The target was a ferredoxin from an unclassified Castellaniella.

Target sequence (possibly one domain of the protein): MYIILTSKPGVYSATIRIGGTPIETYQYLFYGRCKAVFSLVRIDADIKIDIVEDTPPHIRNVVSSKFLDHFDTLDEARAELNHLVHFGGLDAVLQRCEPSGAVA

Starting nanobody, numbered sequentially along the chain: EVQLVESGGGLVQPGGSLRLSCAASGFTFRRYSIAWFRQAPGKEREFVAESITVTNIDYGASVVGRFTMSRDDSKNTVYLQMNSLRAEDTAVYYCAAIPLYDPKRLEPYWGQGTLVTVSS

Structure prediction before any mutation:
């Protein structure tokens, strides 16, 4: 099953402790500005996700993936991303990039 | 219910100044990024400035150095101080509120806009 992790540059980062396999990563560009980074992650069971604020003191919250939407297929997760970003038709672009292996 | 109300638009001569306000209600103000956009007749809407937080403010290249955005969380209001105005700044100016912490809501809330006309 698949989940979508959201990070928002300058606000917070979502990272995986253990258990998930990042498959695809996308940048959401709104008028040329990156407003979100989405990671499509394959999981076999619910995992813990660290949400860390980007500014000091970098407050950390741990969230279970059980509170996220789950998708049976990668195509269903991709479809959800497209729905999330195609709401206004203005200069909003979803651009695929490297999986978040650089987090380490 | 989320509401954004822009004010302060008007007619001004080139080189002049105006201050726009955007009063927000119906949401927890600090949980939103607030941005200014503008749209001139017959042109696409253009990014002007964004306040992600009180101290994290970005500007579009066409306005950097001339416009200053500020944010007053106690009044749920953002301001756009526009200096050294040019004819090219003539547009309807829109306020937008973009949720910071809702991973499933990316759609901004838009105000109705305020007209700025820069003309001799």

All structures and binding outcomes were computed with a model, and none was measured.

## Mutant 1: P103V+L106V

P103V+L106V, in the binder's CDR3, was predicted to bind far worse than the starting design, which remained the reference. Pro103 had rested against target Thr6, and Leu106 had sat among the target's hydrophobic Tyr28, Phe38, Leu84, Val85 and Phe87. The mutant could not be placed reliably on the target. Valine may have been too short for that patch, but the effects of the edits could not be separated.

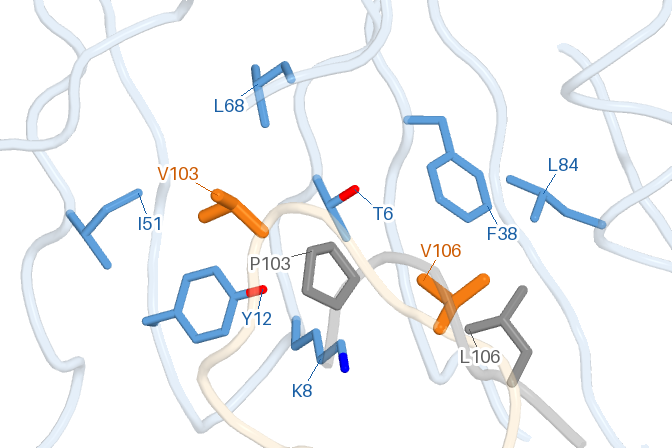
P103V+L106V, with old side chains in gray, new ones in orange, and target residues including Thr6, Phe38 and Leu84 in blue. Throughout, dashed lines are the polar contacts of just the one model drawn; only those that persist from model to model count as bonds in the text.

## Mutant 2: L100M+E107D

Predicted affinity was lower with the CDR3 pair L100M+E107D, which was dropped. In the reference, Leu100 touched target Val11 and made a backbone hydrogen bond to target Lys8, while Glu107 lay against target Phe87. The mutant's modelled complex was too uncertain to show which edit mattered.

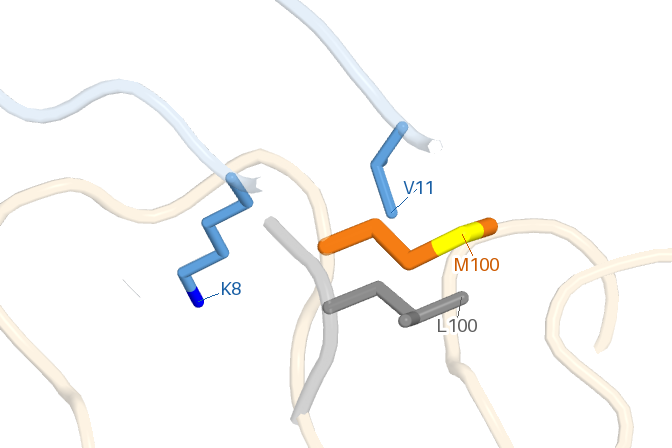
L100M beside target Lys8 and Val11.

## Mutant 3: Y101E

Y101E ranked far worse and was discarded. The ring of Tyr101, in CDR3, had lain against target Val11 and Tyr12. No dependable binding arrangement emerged for glutamate, whose smaller, charged side chain was probably a poor cover for that largely nonpolar surface.

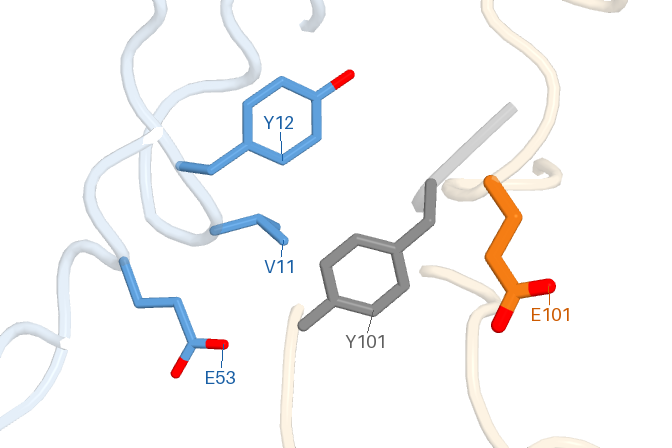
Y101E with target Val11, Tyr12 and Glu53.

## Mutant 4: I98E

I98E was predicted to bind better and became the reference. Ile98, in CDR3, had made no lasting contact with the target, whereas Glu98 formed salt bridges with target Lys8 and Lys35. The gain plausibly came from giving an unused position a negative charge within reach of these lysines.

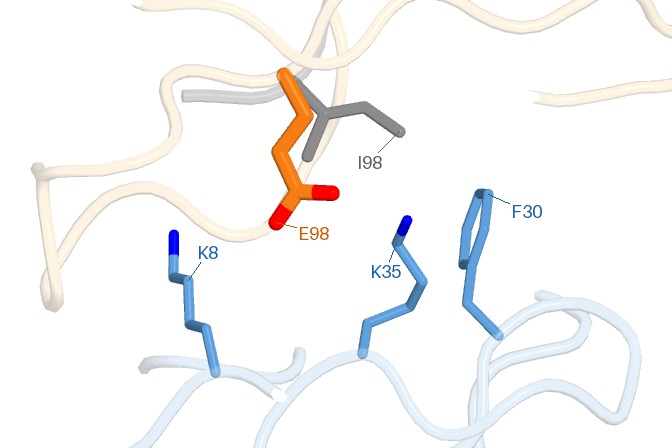
I98E with target Lys8, Phe30 and Lys35.

## Mutant 5: L100K

With L100K, predicted affinity was higher, and the edit joined I98E in the reference. Lys100 kept leucine's contact with target Val11, presumably through the hydrocarbon part of its side chain. Elsewhere, binder Ile52 came against target Gly10, and framework Glu44 approached the like-charged target Asp91. These mixed changes did not clearly explain the gain.

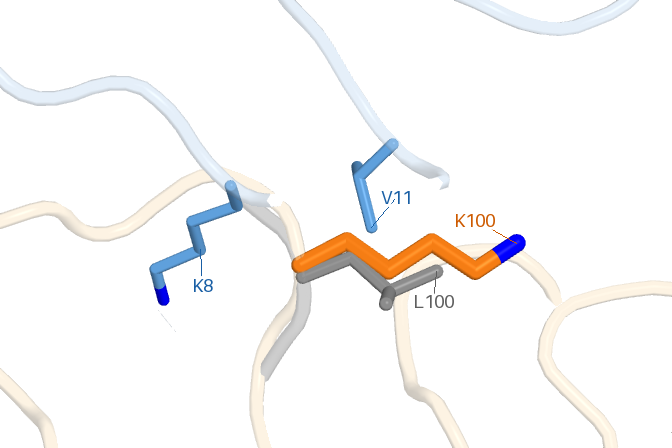
L100K beside target Lys8 and Val11.

## Mutant 6: D102Q+L106W

The CDR3 mutant D102Q+L106W was expected to be a far weaker binder and was not kept. Asp102's backbone hydrogen bond to target Lys8 disappeared, and Gln102 only grazed target Tyr12. Trp106 retained leucine's target partners, Tyr28, Phe38, Leu84 and Val85, reached Thr6, Lys8 and Ala36, and formed a hydrogen bond between its backbone and that of Leu84.

However, binder Pro103 left target Thr6, and binder Lys104 lost its salt bridge with target Asp69. The bulky indole may have displaced the rest of the loop, although neither edit was tested alone.

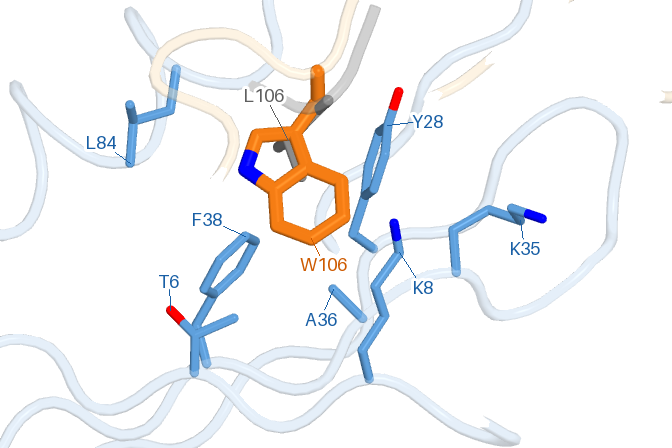
L106W among target residues including Thr6, Lys8, Tyr28, Phe38 and Leu84.

## Mutant 7: L106S

L106S ranked far worse, so leucine stayed. Ser106 still touched target Tyr28 and hydrogen-bonded to the backbone of target Leu84, but gave up the nonpolar contacts with target Phe38, Leu84 and Val85. This single edit suggested that the patch needed hydrophobic bulk, which a new hydrogen bond could not replace.

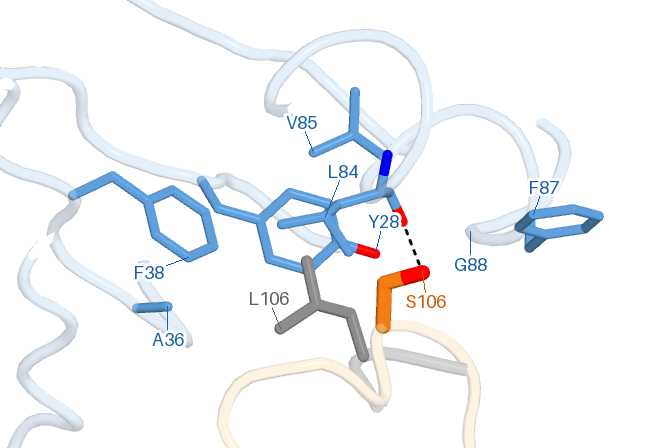
L106S with target residues including Tyr28, Phe38, Leu84 and Val85.

## Mutant 8: I34M

Predicted affinity was essentially unchanged by I34M, and the reference stood. Neither isoleucine nor methionine at this CDR1 position consistently touched the target, which fitted a conservative exchange outside the interface.

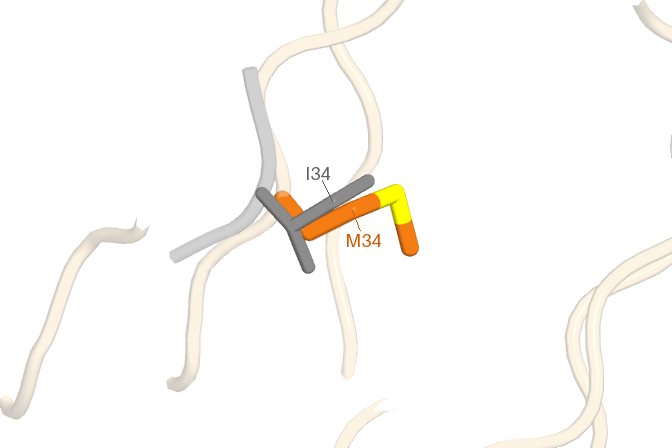
I34M, with no target residue near enough to be drawn.

## Mutant 9: E50S

E50S was predicted to bind worse and was set aside. Glu50, in CDR2, had formed salt bridges with target Arg33 and Lys35, whereas serine offered only a hydrogen bond to Arg33. Binder Glu44 was no longer close to target Asp91, but any relief from that repulsion apparently did not offset the lost charge pairing.

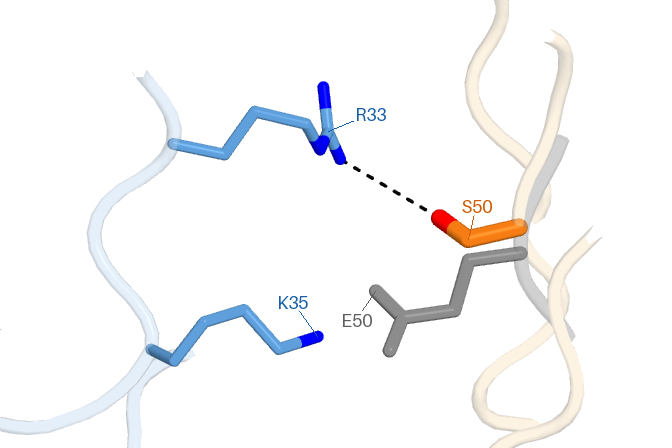
E50S with target Arg33 and Lys35.

## Mutant 10: P103I

P103I ranked about level with the reference and was not adopted. Isoleucine preserved the contact with target Thr6, suggesting that proline's ring was not essential at this point in CDR3. Binder Lys100 gained a backbone hydrogen bond to target Lys8 as Glu98 lost its salt bridge to the same residue, changes that may have balanced.

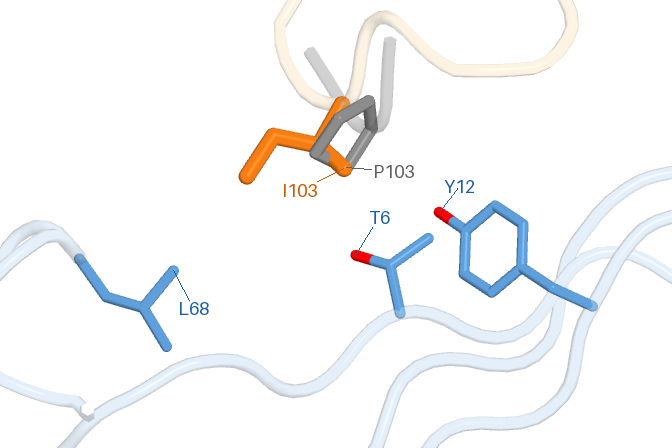
P103I near target Thr6, Tyr12 and Leu68.

## Mutant 11: I57L+P99S

I57L+P99S was expected to be a stronger binder, and both edits entered the reference. Position 57, in CDR2, had no persistent target contact before or after. In CDR3, Ser99 kept proline's backbone hydrogen bond to target Lys8.

Binder Leu106 exchanged its contact with target Val85 for one with Phe87, and Glu98 lost its salt bridge to target Lys8. Removing proline might have let the loop settle differently, but the contacts gave no clear explanation, and neither edit could be credited alone.

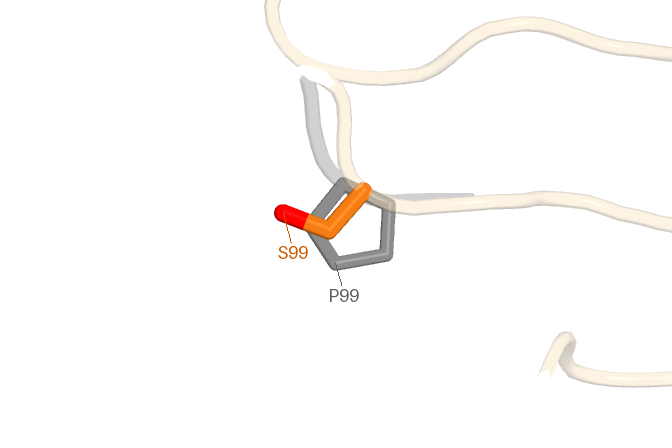
P99S, with no target residue within drawing range.

## Mutant 12: I52R

Predicted affinity was lower for I52R, which was not carried forward. Ile52, in CDR2, had rested on target Gly10. Arg52 hydrogen-bonded to the backbone of target Pro9, and binder Tyr101 gained a backbone hydrogen bond to target Tyr12. Yet the arginine also brought positive charge close to target Arg33 and Lys35, and that repulsion probably outweighed the new bonds.

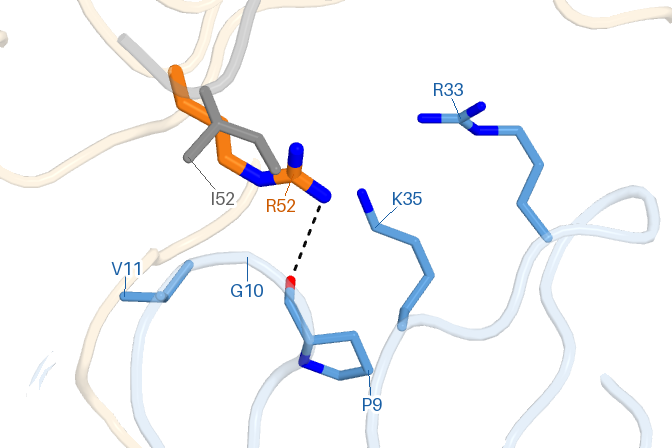
I52R with target Pro9, Gly10, Val11, Arg33 and Lys35.

## Mutant 13: E107K

E107K was predicted to bind about as well as the reference, which kept its glutamate. Both side chains at this CDR3 position lay against target Phe87. Tolerance of the charge reversal suggested that this contact did not depend on a negative charge.

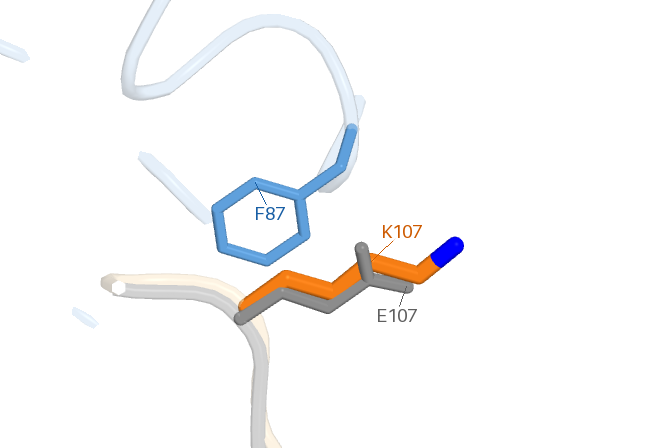
E107K beside target Phe87.

## Mutant 14: E107A

E107A ranked worse and was dropped. Alanine made only a glancing contact with target Phe87. It probably lacked the reach that let the methylene groups of glutamate or lysine lie along the aromatic ring.

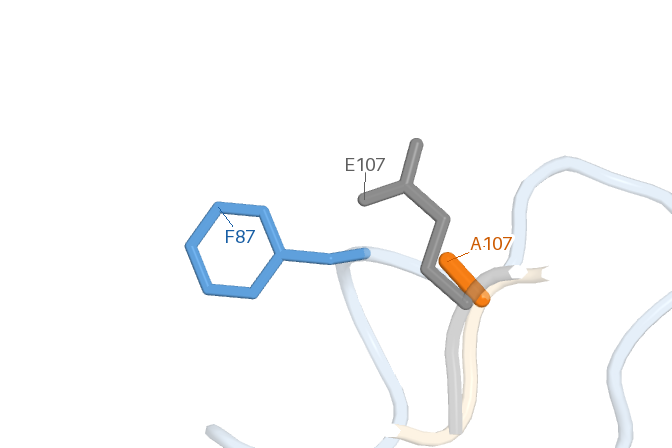
E107A beside target Phe87.

## Mutant 15: E107Q

A weaker binder was expected from E107Q, and Glu107 was retained. Glutamine still met target Phe87, but binder Leu106 and Pro108 both lost contact with that ring. Length alone therefore seemed insufficient at position 107. The charged residues, glutamate and lysine, may have better supported the neighbouring contacts, though how was unclear.

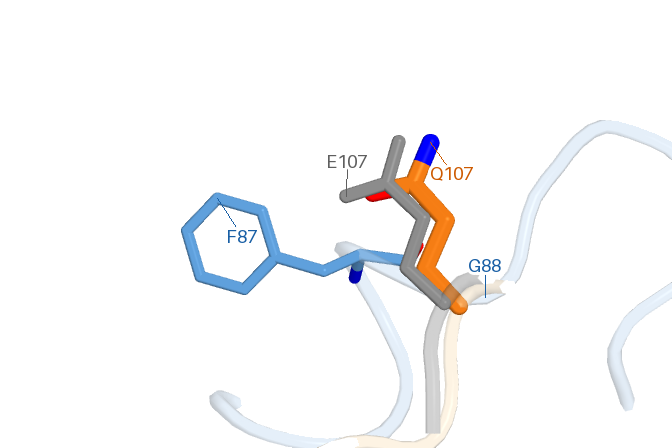
E107Q with target Phe87 and Gly88.

## Mutant 16: E50D

E50D was predicted to bind worse, leaving the reference unchanged. Aspartate preserved the salt bridges with target Arg33 and Lys35, so no lost partner explained the result. Its shorter side chain may have paired with poorer geometry. Together with E50S, this suggested that both charge and reach mattered here.

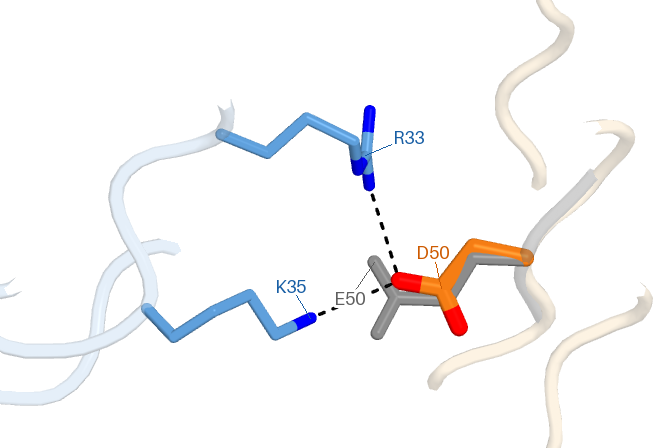
E50D with target Arg33 and Lys35.

## Mutant 17: S99Q

S99Q left predicted affinity about the same and was not taken up. Gln99 maintained the backbone hydrogen bond to target Lys8, and binder Tyr101 gained one to target Tyr12 without evident benefit. Because position 99 engaged the target through its main chain, some freedom in its side chain was plausible.

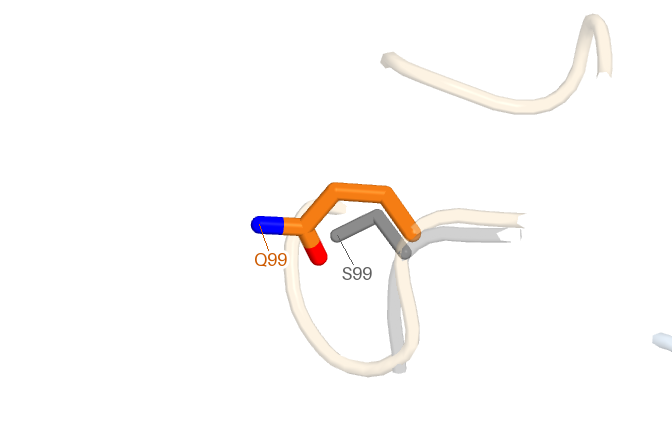
S99Q, with no target residue close enough to appear.

## Final design

The best design was mutant 11, carrying I57L+I98E+P99S+L100K. It was predicted to bind far better than the starting nanobody, and its interface was modelled with confidence.

Final sequence: EVQLVESGGGLVQPGGSLRLSCAASGFTFRRYSIAWFRQAPGKEREFVAESITVTNLDYGASVVGRFTMSRDDSKNTVYLQMNSLRAEDTAVYYCAAESKYDPKRLEPYWGQGTLVTVSS

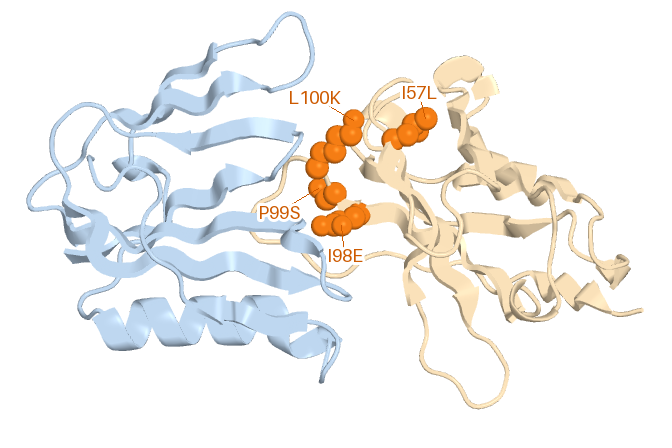
The whole final complex, with the target in pale blue, the binder in pale orange, and side chains that differ from the start as orange spheres.

## What the predictions favored

The predictions favored acidic binder residues facing the target's basic patch: Glu50 with Arg33 and Lys35, and Glu98 with Lys35. Position 50 did better with glutamate than with aspartate or serine, and nearby position 52 with isoleucine than with arginine.

In CDR3, they favored aromatic Tyr101 against target Val11 and Tyr12, and a medium-sized hydrophobic residue, Leu106, among target Tyr28, Phe38, Leu84 and Phe87. Position 107 suited a long, charged side chain of either sign against target Phe87, and lysine was preferred to leucine at 100. Position 99 accepted serine or glutamine, and 103 proline or isoleucine.

Other contacts were present at both start and finish but were never tested individually. Binder Asp58 paired with target Arg33, Lys104 paired with target Asp69, and the backbone of Asp102 bonded to target Lys8. Framework Phe37, Arg45, Phe47 and Trp110, together with CDR3 Pro108, covered the target surface around Phe30, Tyr31 and Arg33.

The predictions argued against positive charge beside target Arg33 and Lys35, an acid in place of binder Tyr101, a small polar residue at 106, and alanine or glutamine at 107. Valine and tryptophan at 106 also fared badly, though only in paired edits. New hydrogen bonds did not appear to repay lost hydrophobic packing or mismatched charge.